User: How can an antibody grip a helical surface where tyrosines, which invite nonpolar packing, lie among acidic and basic side chains that need polar partners? The target is a bacterial hemerythrin-like domain-containing protein.

Target sequence: MAIVCWDGSLKIGVEAVDAQHRYLFEIINNMQGKLALGHASEALLDGLDSMRTYARYHFETEEGLLEEQGYPELRAHRQAHQEFLEALERLSGQAASPELAHQALGFLLSWLAGHIQAMDGRYAPFLAERGVR

Starting antibody Fv: VH: QVQLQESGAELMKPGASVKLSCKTSGYNFTKYVMEWLKQRPGHGLEWVGEIFVRMVAEKYNEKFKGRATFTADTSSNMAYMQLSSLTTEDSAIYYCARVDYNSFKGIDYWGQGTSVTVSS VL: DIVMTQSPSSLSVSAGEKVTLSCKSSQSLVYYYDKKNYLAWYQQKPGQAPKLLIYGASTRASGVPDRFTGSGSGTDFTLTISSVQAEDLAVYYCQNTRFKPRTFGAGTKLELK

The two are predicted to dock like this:
């Protein structure tokens, strides 16, 4: 089942943020495609490496915007980002397997969609009020 | 092998615009950040800004206040910097440079530099 | 913007001597996500582009001789050349790689007597 495409319901309203969110979902979809082809180790290793790389860049973008505007909940937002990166490290430290690849995929999808809707969605009106697009 | 090949020297008049190019080879162009640097004699190195194609991100040093524009052509592995409203203070060597995604490893490859001279 | 302060501005030494170059940042360069120092050192010889020497404050880039040593953390960093050779004549720059703009120090020029 092709699972999650980025769509307008996840839009935050900041062009760079929305584009970066879309790319993070592309990483997840690429992992799913490789896993469906039976390439579990490649899906896992490449996917976790890509996610660690680009999620961290994305978090810097997001946190920079929030810091520049004085977002009051920035500390909590950074903590959520830190916990995600730590979870990626824990997954990367385990032996690759189809079971781990499925577990990693489920975690990434659930975390990314949930974080965007809940935490990023909370800062969206704050940035909009300040003219950040 | 990673290579960054910059365009040739430019002789410009005040008020004009210049577009510098940087041809990349030997790596996945979109996976890395491309930075642009300015170096005037006696003023050291100055960060102009960066473009990260994969992340759809651009960042500019405020000193260049909308005068610098970065673009890229992924089909030809080319990065560009356009600098408008030139003054004699823009006379410098400009570098394109590669930075890994998180900047921890600094600038690992540099172009050879493009000399821009703005005649007074 | 993060201010990077290098000292001395120039230094004249004899071949074989040990030299120490200072770099100070106006804010800590320790990144909270990985607790690493985001500080790089570059060497620029006359007529050439800069070349990466040290990243992460203390890690030598590939091909850099072991006489080059980076140290320090937080806001205070040093580049040490244990036995200066003729080919080490250059300007040395430190760079903040944690914050944007990715600011550079003004450089230290190393000359032989």

Reply: The starting design uses both kinds of chemistry. In CDR-H2, heavy F52 and heavy M55 lie against target Y54 and Y57, while the light chain's CDR-L1 makes polar contacts with target R56 and E63. All structures and binding effects discussed here are predicted by computation, not measured in a laboratory. Numbering is sequential along each chain, and antibody residues are marked heavy or light.

User: What does heavy V56->W do?

Reply: Predicted binding is about the same. The larger CDR-H2 side chain keeps target A19 and reaches Y23, while light Y33 loses target F59. The starting design remains the running best.

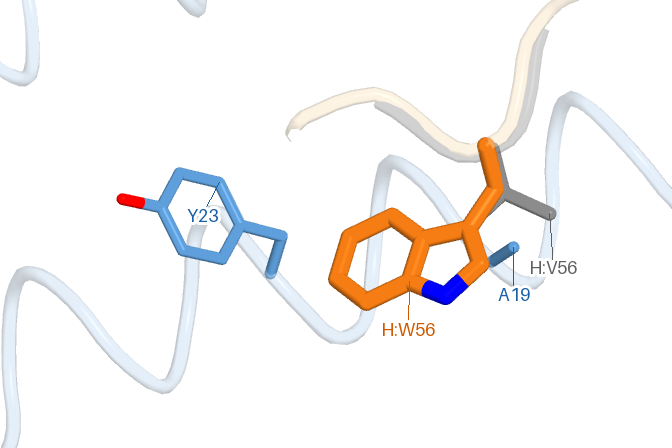
Heavy V56->W, with the old side chain gray, the new one orange, and target A19 and Y23 blue. Each close-up shows one of several predicted models, with close polar atoms joined by dashes; the discussion ignores those that don't recur across predictions.

User: And heavy A57->R + light R102->K?

Reply: This candidate scores level with the start and is set aside. Heavy R57 keeps target Y57 and adds T61, but light K102 in CDR-L3 gives up a faint contact with target E60. Heavy M55 also slips off target Y23, so gains and losses may cancel.

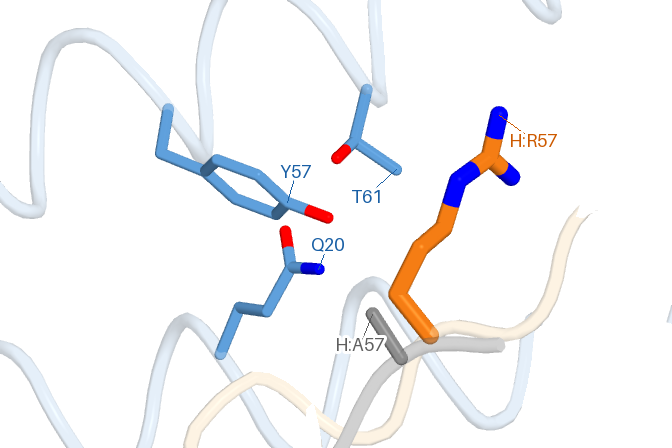
Heavy A57->R with target Q20, Y57 and T61.

User: What about heavy V33->I + heavy Y101->S?

Reply: Again, predicted binding hardly changes, and neither mutation is kept. Isoleucine in CDR-H1 turns a glancing contact with target Y57 into packing, while the small serine in CDR-H3 only grazes target T53, where tyrosine rests. One effect could mask the other.

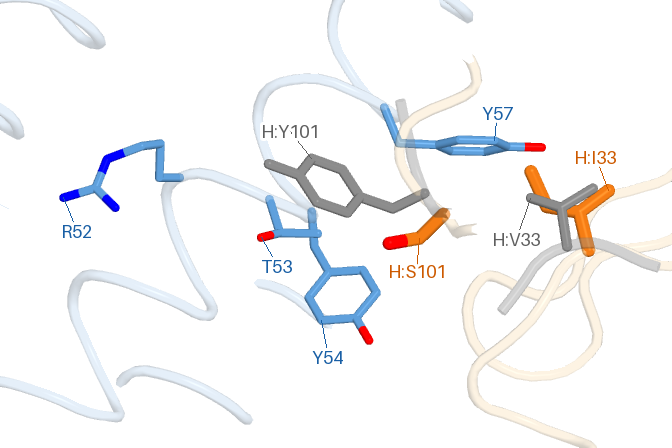
Heavy V33->I + heavy Y101->S with target R52, T53, Y54 and Y57.

User: How does heavy N102->Q fare?

Reply: It is about as likely to bind as the start, by the model. Asparagine only brushes target R56, whereas the longer glutamine lies against target T53, and neighboring heavy Y101 gains a hydrogen bond to target E60. However, light Y32 loses target E63 and R78. The running best stands.

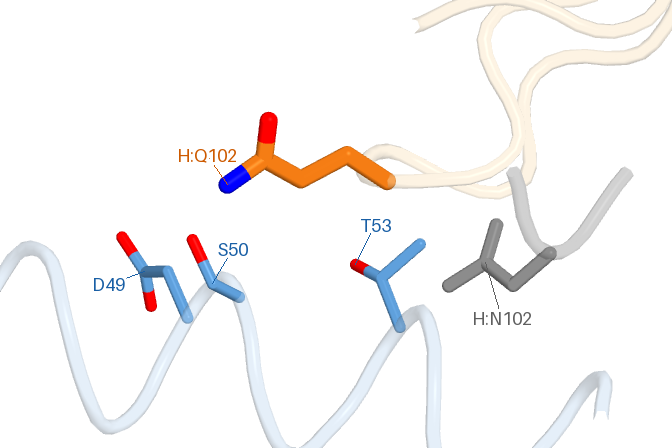
Heavy N102->Q with target D49, S50 and T53, the old binder laid onto the new pose.

User: What happens with heavy M55->H + heavy K59->H?

Reply: The pair is predicted to impair binding greatly and is dropped. In the start, methionine nestles among target Q20, Y23, Y54, Y57 and H58, and lysine forms a salt bridge with target E68. Histidine may replace neither a flexible nonpolar chain nor a full charge well, but the candidate has no reliable pose to show this.

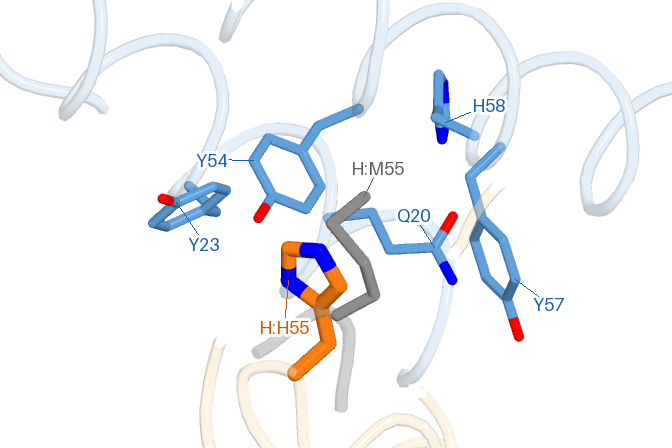
Heavy M55->H laid onto the earlier pose, with target Q20, Y23, Y54, Y57 and H58.

User: And heavy R54->G + heavy K105->R?

Reply: This scores above the start and becomes the running best. Glycine gives up arginine's hydrogen bonds to target Y23 and Y54, but the heavy T30 backbone now bonds to target Y54, and heavy K31 to target S50. Heavy R105 in CDR-H3 forms a salt bridge with target E60, where lysine has no steady partner. Less bulk may let CDR-H1 approach, though either mutation could supply the gain.

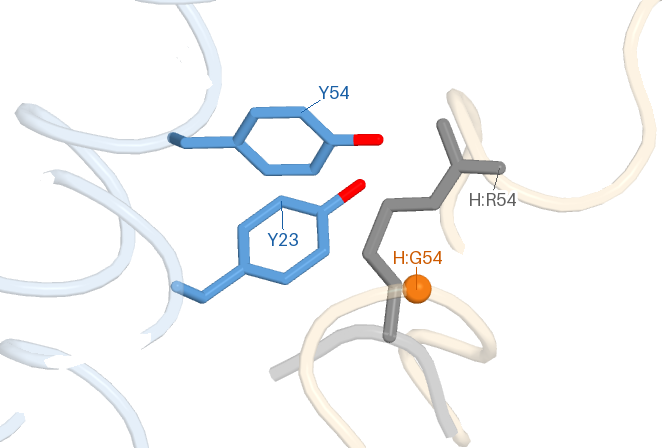
Heavy R54->G with target Y23 and Y54.

User: From there, what does heavy F52->N do?

Reply: Predicted binding is weaker, so phenylalanine stays. Its ring spans target T53, Y54 and Y57, while asparagine reaches only the tyrosines. Light K100 also loses its salt bridge with target E60. A small amide probably covers this patch less well.

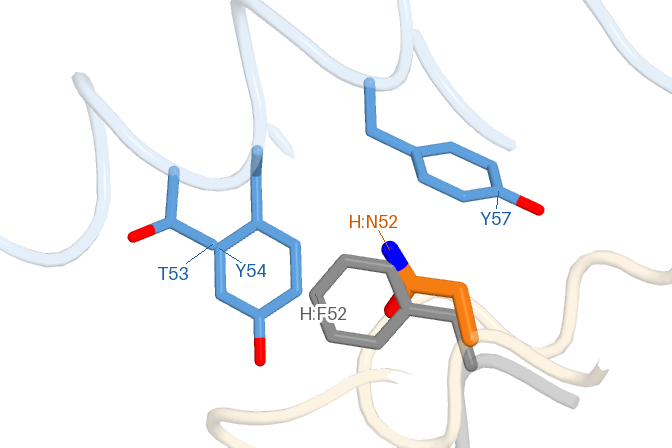
Heavy F52->N with target T53, Y54 and Y57.

User: What about heavy F29->L + heavy N102->Q?

Reply: This candidate is expected to be a stronger binder, and both mutations carry forward. Heavy Q102 trades asparagine's hydrogen bond to target D49 for one to T53, and rests against target R52. Heavy position 29 makes no steady target contact either way, though nearby heavy K31 gains a salt bridge with target D49. Since glutamine alone changes little in the starting design, the gain may depend on leucine or on the mutations already kept.

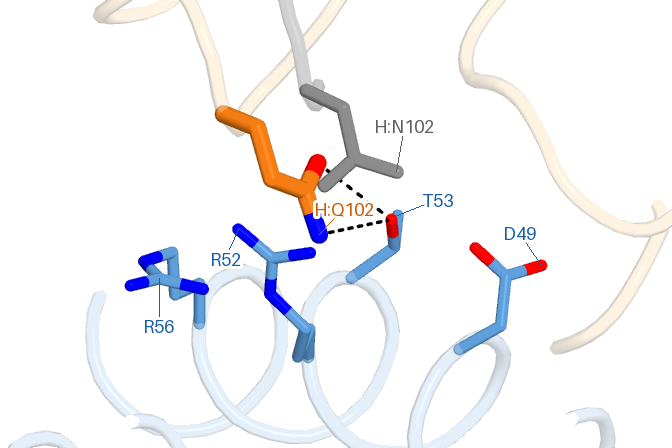
Heavy N102->Q with target D49, R52, T53 and R56.

User: How does heavy E50->L + heavy F52->L compare?

Reply: It scores far below the running best. Heavy L50 replaces a hydrogen bond to target Y57 with simple packing, and heavy L52 loses target T53. The patch may need a polar partner as well as a broad ring, but the two effects are not separated.

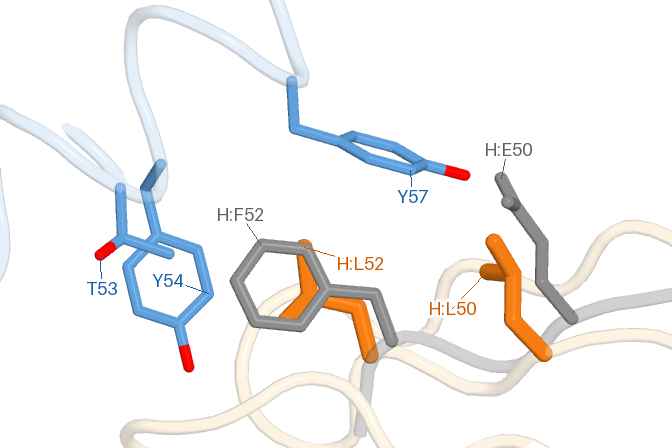
Heavy E50->L + heavy F52->L with target T53, Y54 and Y57.

User: And heavy F52->Q + light R102->Y?

Reply: By the model, this candidate is less likely to bind, and it is discarded. Glutamine keeps target Y54 and Y57 but misses T53. Light R102 forms a salt bridge with target E60 in the running best, which neutral tyrosine cannot reproduce. Either loss could matter.

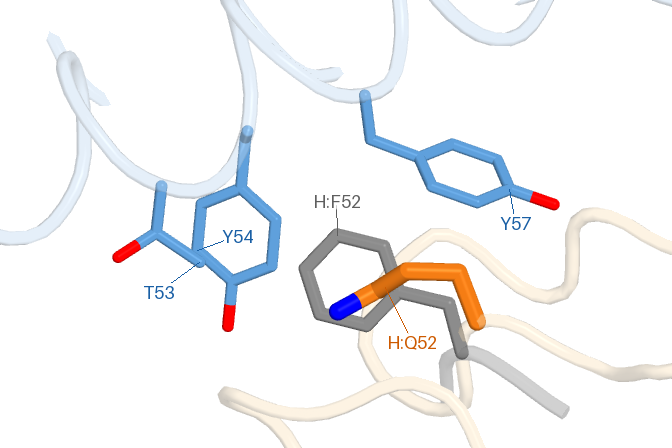
Heavy F52->Q with target T53, Y54 and Y57.

User: What comes of heavy Y101->E + light Y31->V?

Reply: Predicted binding is much weaker, so neither is kept. Glutamate pairs with target R56 but sacrifices tyrosine's packing against target Y57 and hydrogen bond to E60. Valine loses light Y31's hydrogen bond to target E63 and contact with R78. The pose shifts, bringing heavy R105 near the likewise positive target R56. The new salt bridge apparently cannot compensate.

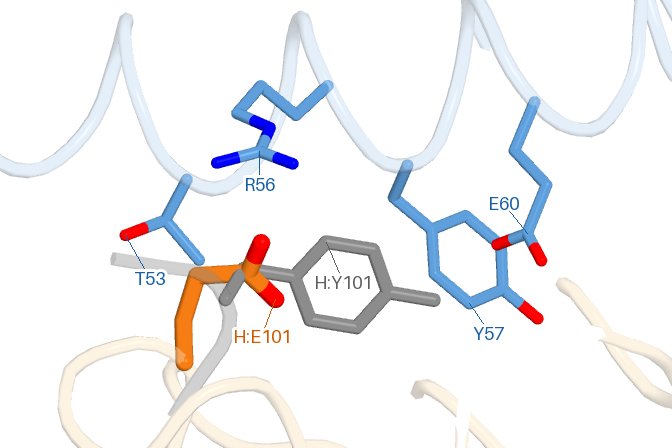
Heavy Y101->E with target T53, R56, Y57 and E60.

User: What does light Y32->R do?

Reply: It is predicted to improve binding and gives a new running best. Tyrosine lies against target R75 and R78, whereas arginine has no steady contact, so local contacts do not explain the gain. The benefit may be indirect: heavy Q102 adds hydrogen bonds to target D49 and R52, and light R98 no longer sits close to the positive target R78.

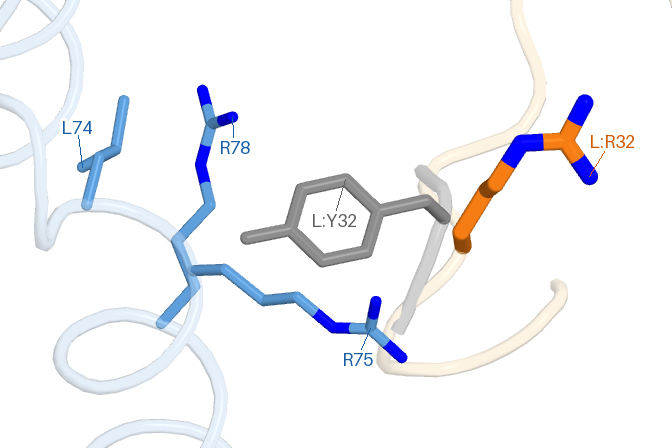
Light Y32->R with target L74, R75 and R78.

User: What about heavy G54->T + light Y31->F?

Reply: This scores far below the running best. Threonine packs against target Y23, which glycine only skims, but heavy M55 loses target L24 and heavy V56 loses target Y23. Phenylalanine lacks the hydroxyl for bonding to target E63 and also leaves R78. Crowding in CDR-H2, the missing hydroxyl or both may be responsible.

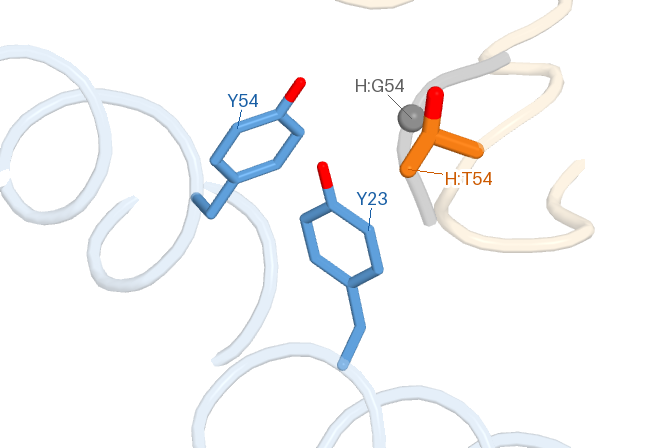
Heavy G54->T with target Y23 and Y54.

User: And heavy G54->L + light Y31->R?

Reply: This candidate is expected to be a much weaker binder and is dropped. Leucine adds packing against target Y23 and Y54, but CDR-H1 loses its hydrogen bonds to target Y54 and S50. Light R31 leaves target E63 and R78 for a salt bridge with E60, at the price of approaching the positive target R56.

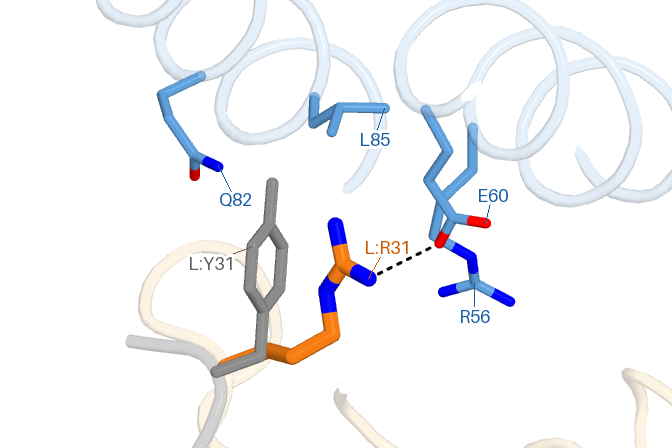
Light Y31->R with target R56, E60, Q82 and L85, the old binder laid onto the new pose.

User: How does heavy F52->R + heavy V56->I fare?

Reply: The model makes it far less likely to bind, and the running best stands. No dependable pose emerges, so the new contacts are unknown. Putting a charge where phenylalanine covers target T53, Y54 and Y57 seems more disruptive than enlarging valine beside target Y23, but that is an inference.

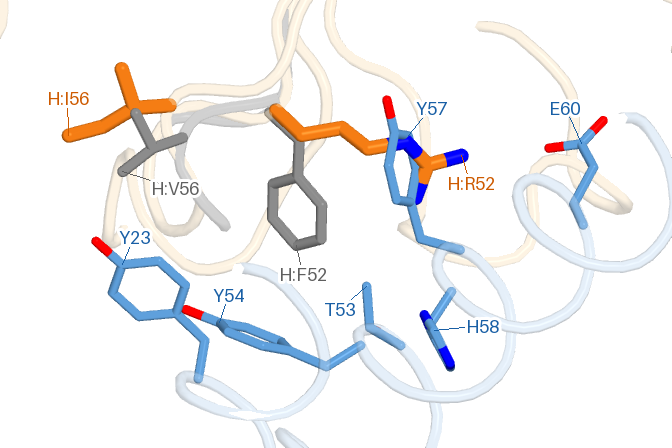
Heavy F52->R + heavy V56->I laid onto the earlier pose, with target Y23, T53, Y54 and Y57.

User: What happens with heavy F52->L + heavy Y101->F?

Reply: Predicted binding is far weaker, and neither is kept. Leucine retains only target Y54. Heavy F101 contacts target T53 and Y57 but loses R56 and, without a hydroxyl, the hydrogen bond to E60. The pose shifts, perhaps because both anchors change together.

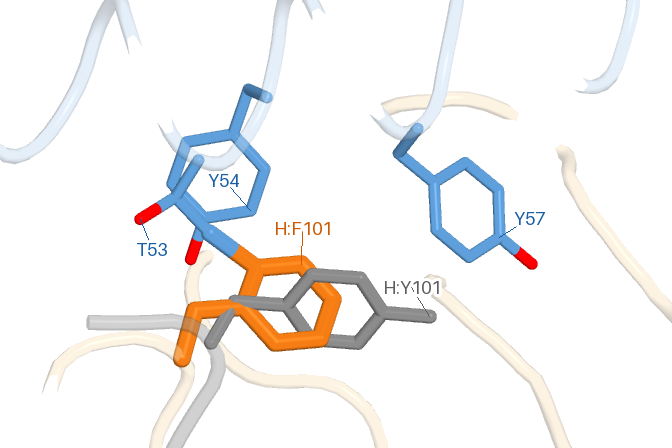
Heavy Y101->F with target T53, Y54 and Y57, the old binder laid onto the new pose.

User: Which design is best overall, and what does this target want?

Reply: The best carries heavy F29->L + heavy R54->G + heavy N102->Q + heavy K105->R + light Y32->R, and its predicted binding is far stronger than the start's, with a confidently modelled interface.

Final design: VH: QVQLQESGAELMKPGASVKLSCKTSGYNLTKYVMEWLKQRPGHGLEWVGEIFVGMVAEKYNEKFKGRATFTADTSSNMAYMQLSSLTTEDSAIYYCARVDYQSFRGIDYWGQGTSVTVSS VL: DIVMTQSPSSLSVSAGEKVTLSCKSSQSLVYRYDKKNYLAWYQQKPGQAPKLLIYGASTRASGVPDRFTGSGSGTDFTLTISSVQAEDLAVYYCQNTRFKPRTFGAGTKLELK

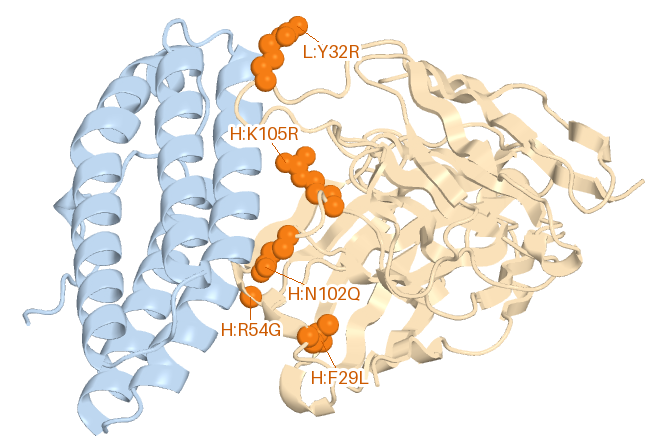
The final complex, with the target pale blue, the binder pale orange and the mutated side chains as orange spheres.

The predictions favor nonpolar cover for target Y54 and Y57, from an aromatic ring at heavy 52 and methionine at heavy 55, with heavy E50 supplying a hydrogen bond. Around target E60 they favor positive partners, namely heavy R105, light K100 and light R102. Tyrosines at heavy 101 and light 31 combine packing with hydrogen bonds to target E60 and E63, respectively. The favored design also has glycine at heavy 54, glutamine at heavy 102 to reach target D49, R52 and T53, and arginine at light 32.

The predictions disfavor smaller or charged replacements for heavy F52, and candidates that restore bulk at heavy 54 while replacing light Y31. Most of these preferences rest on paired mutations or modelled contacts; only the cost of heavy F52->N and the benefit of light Y32->R are isolated.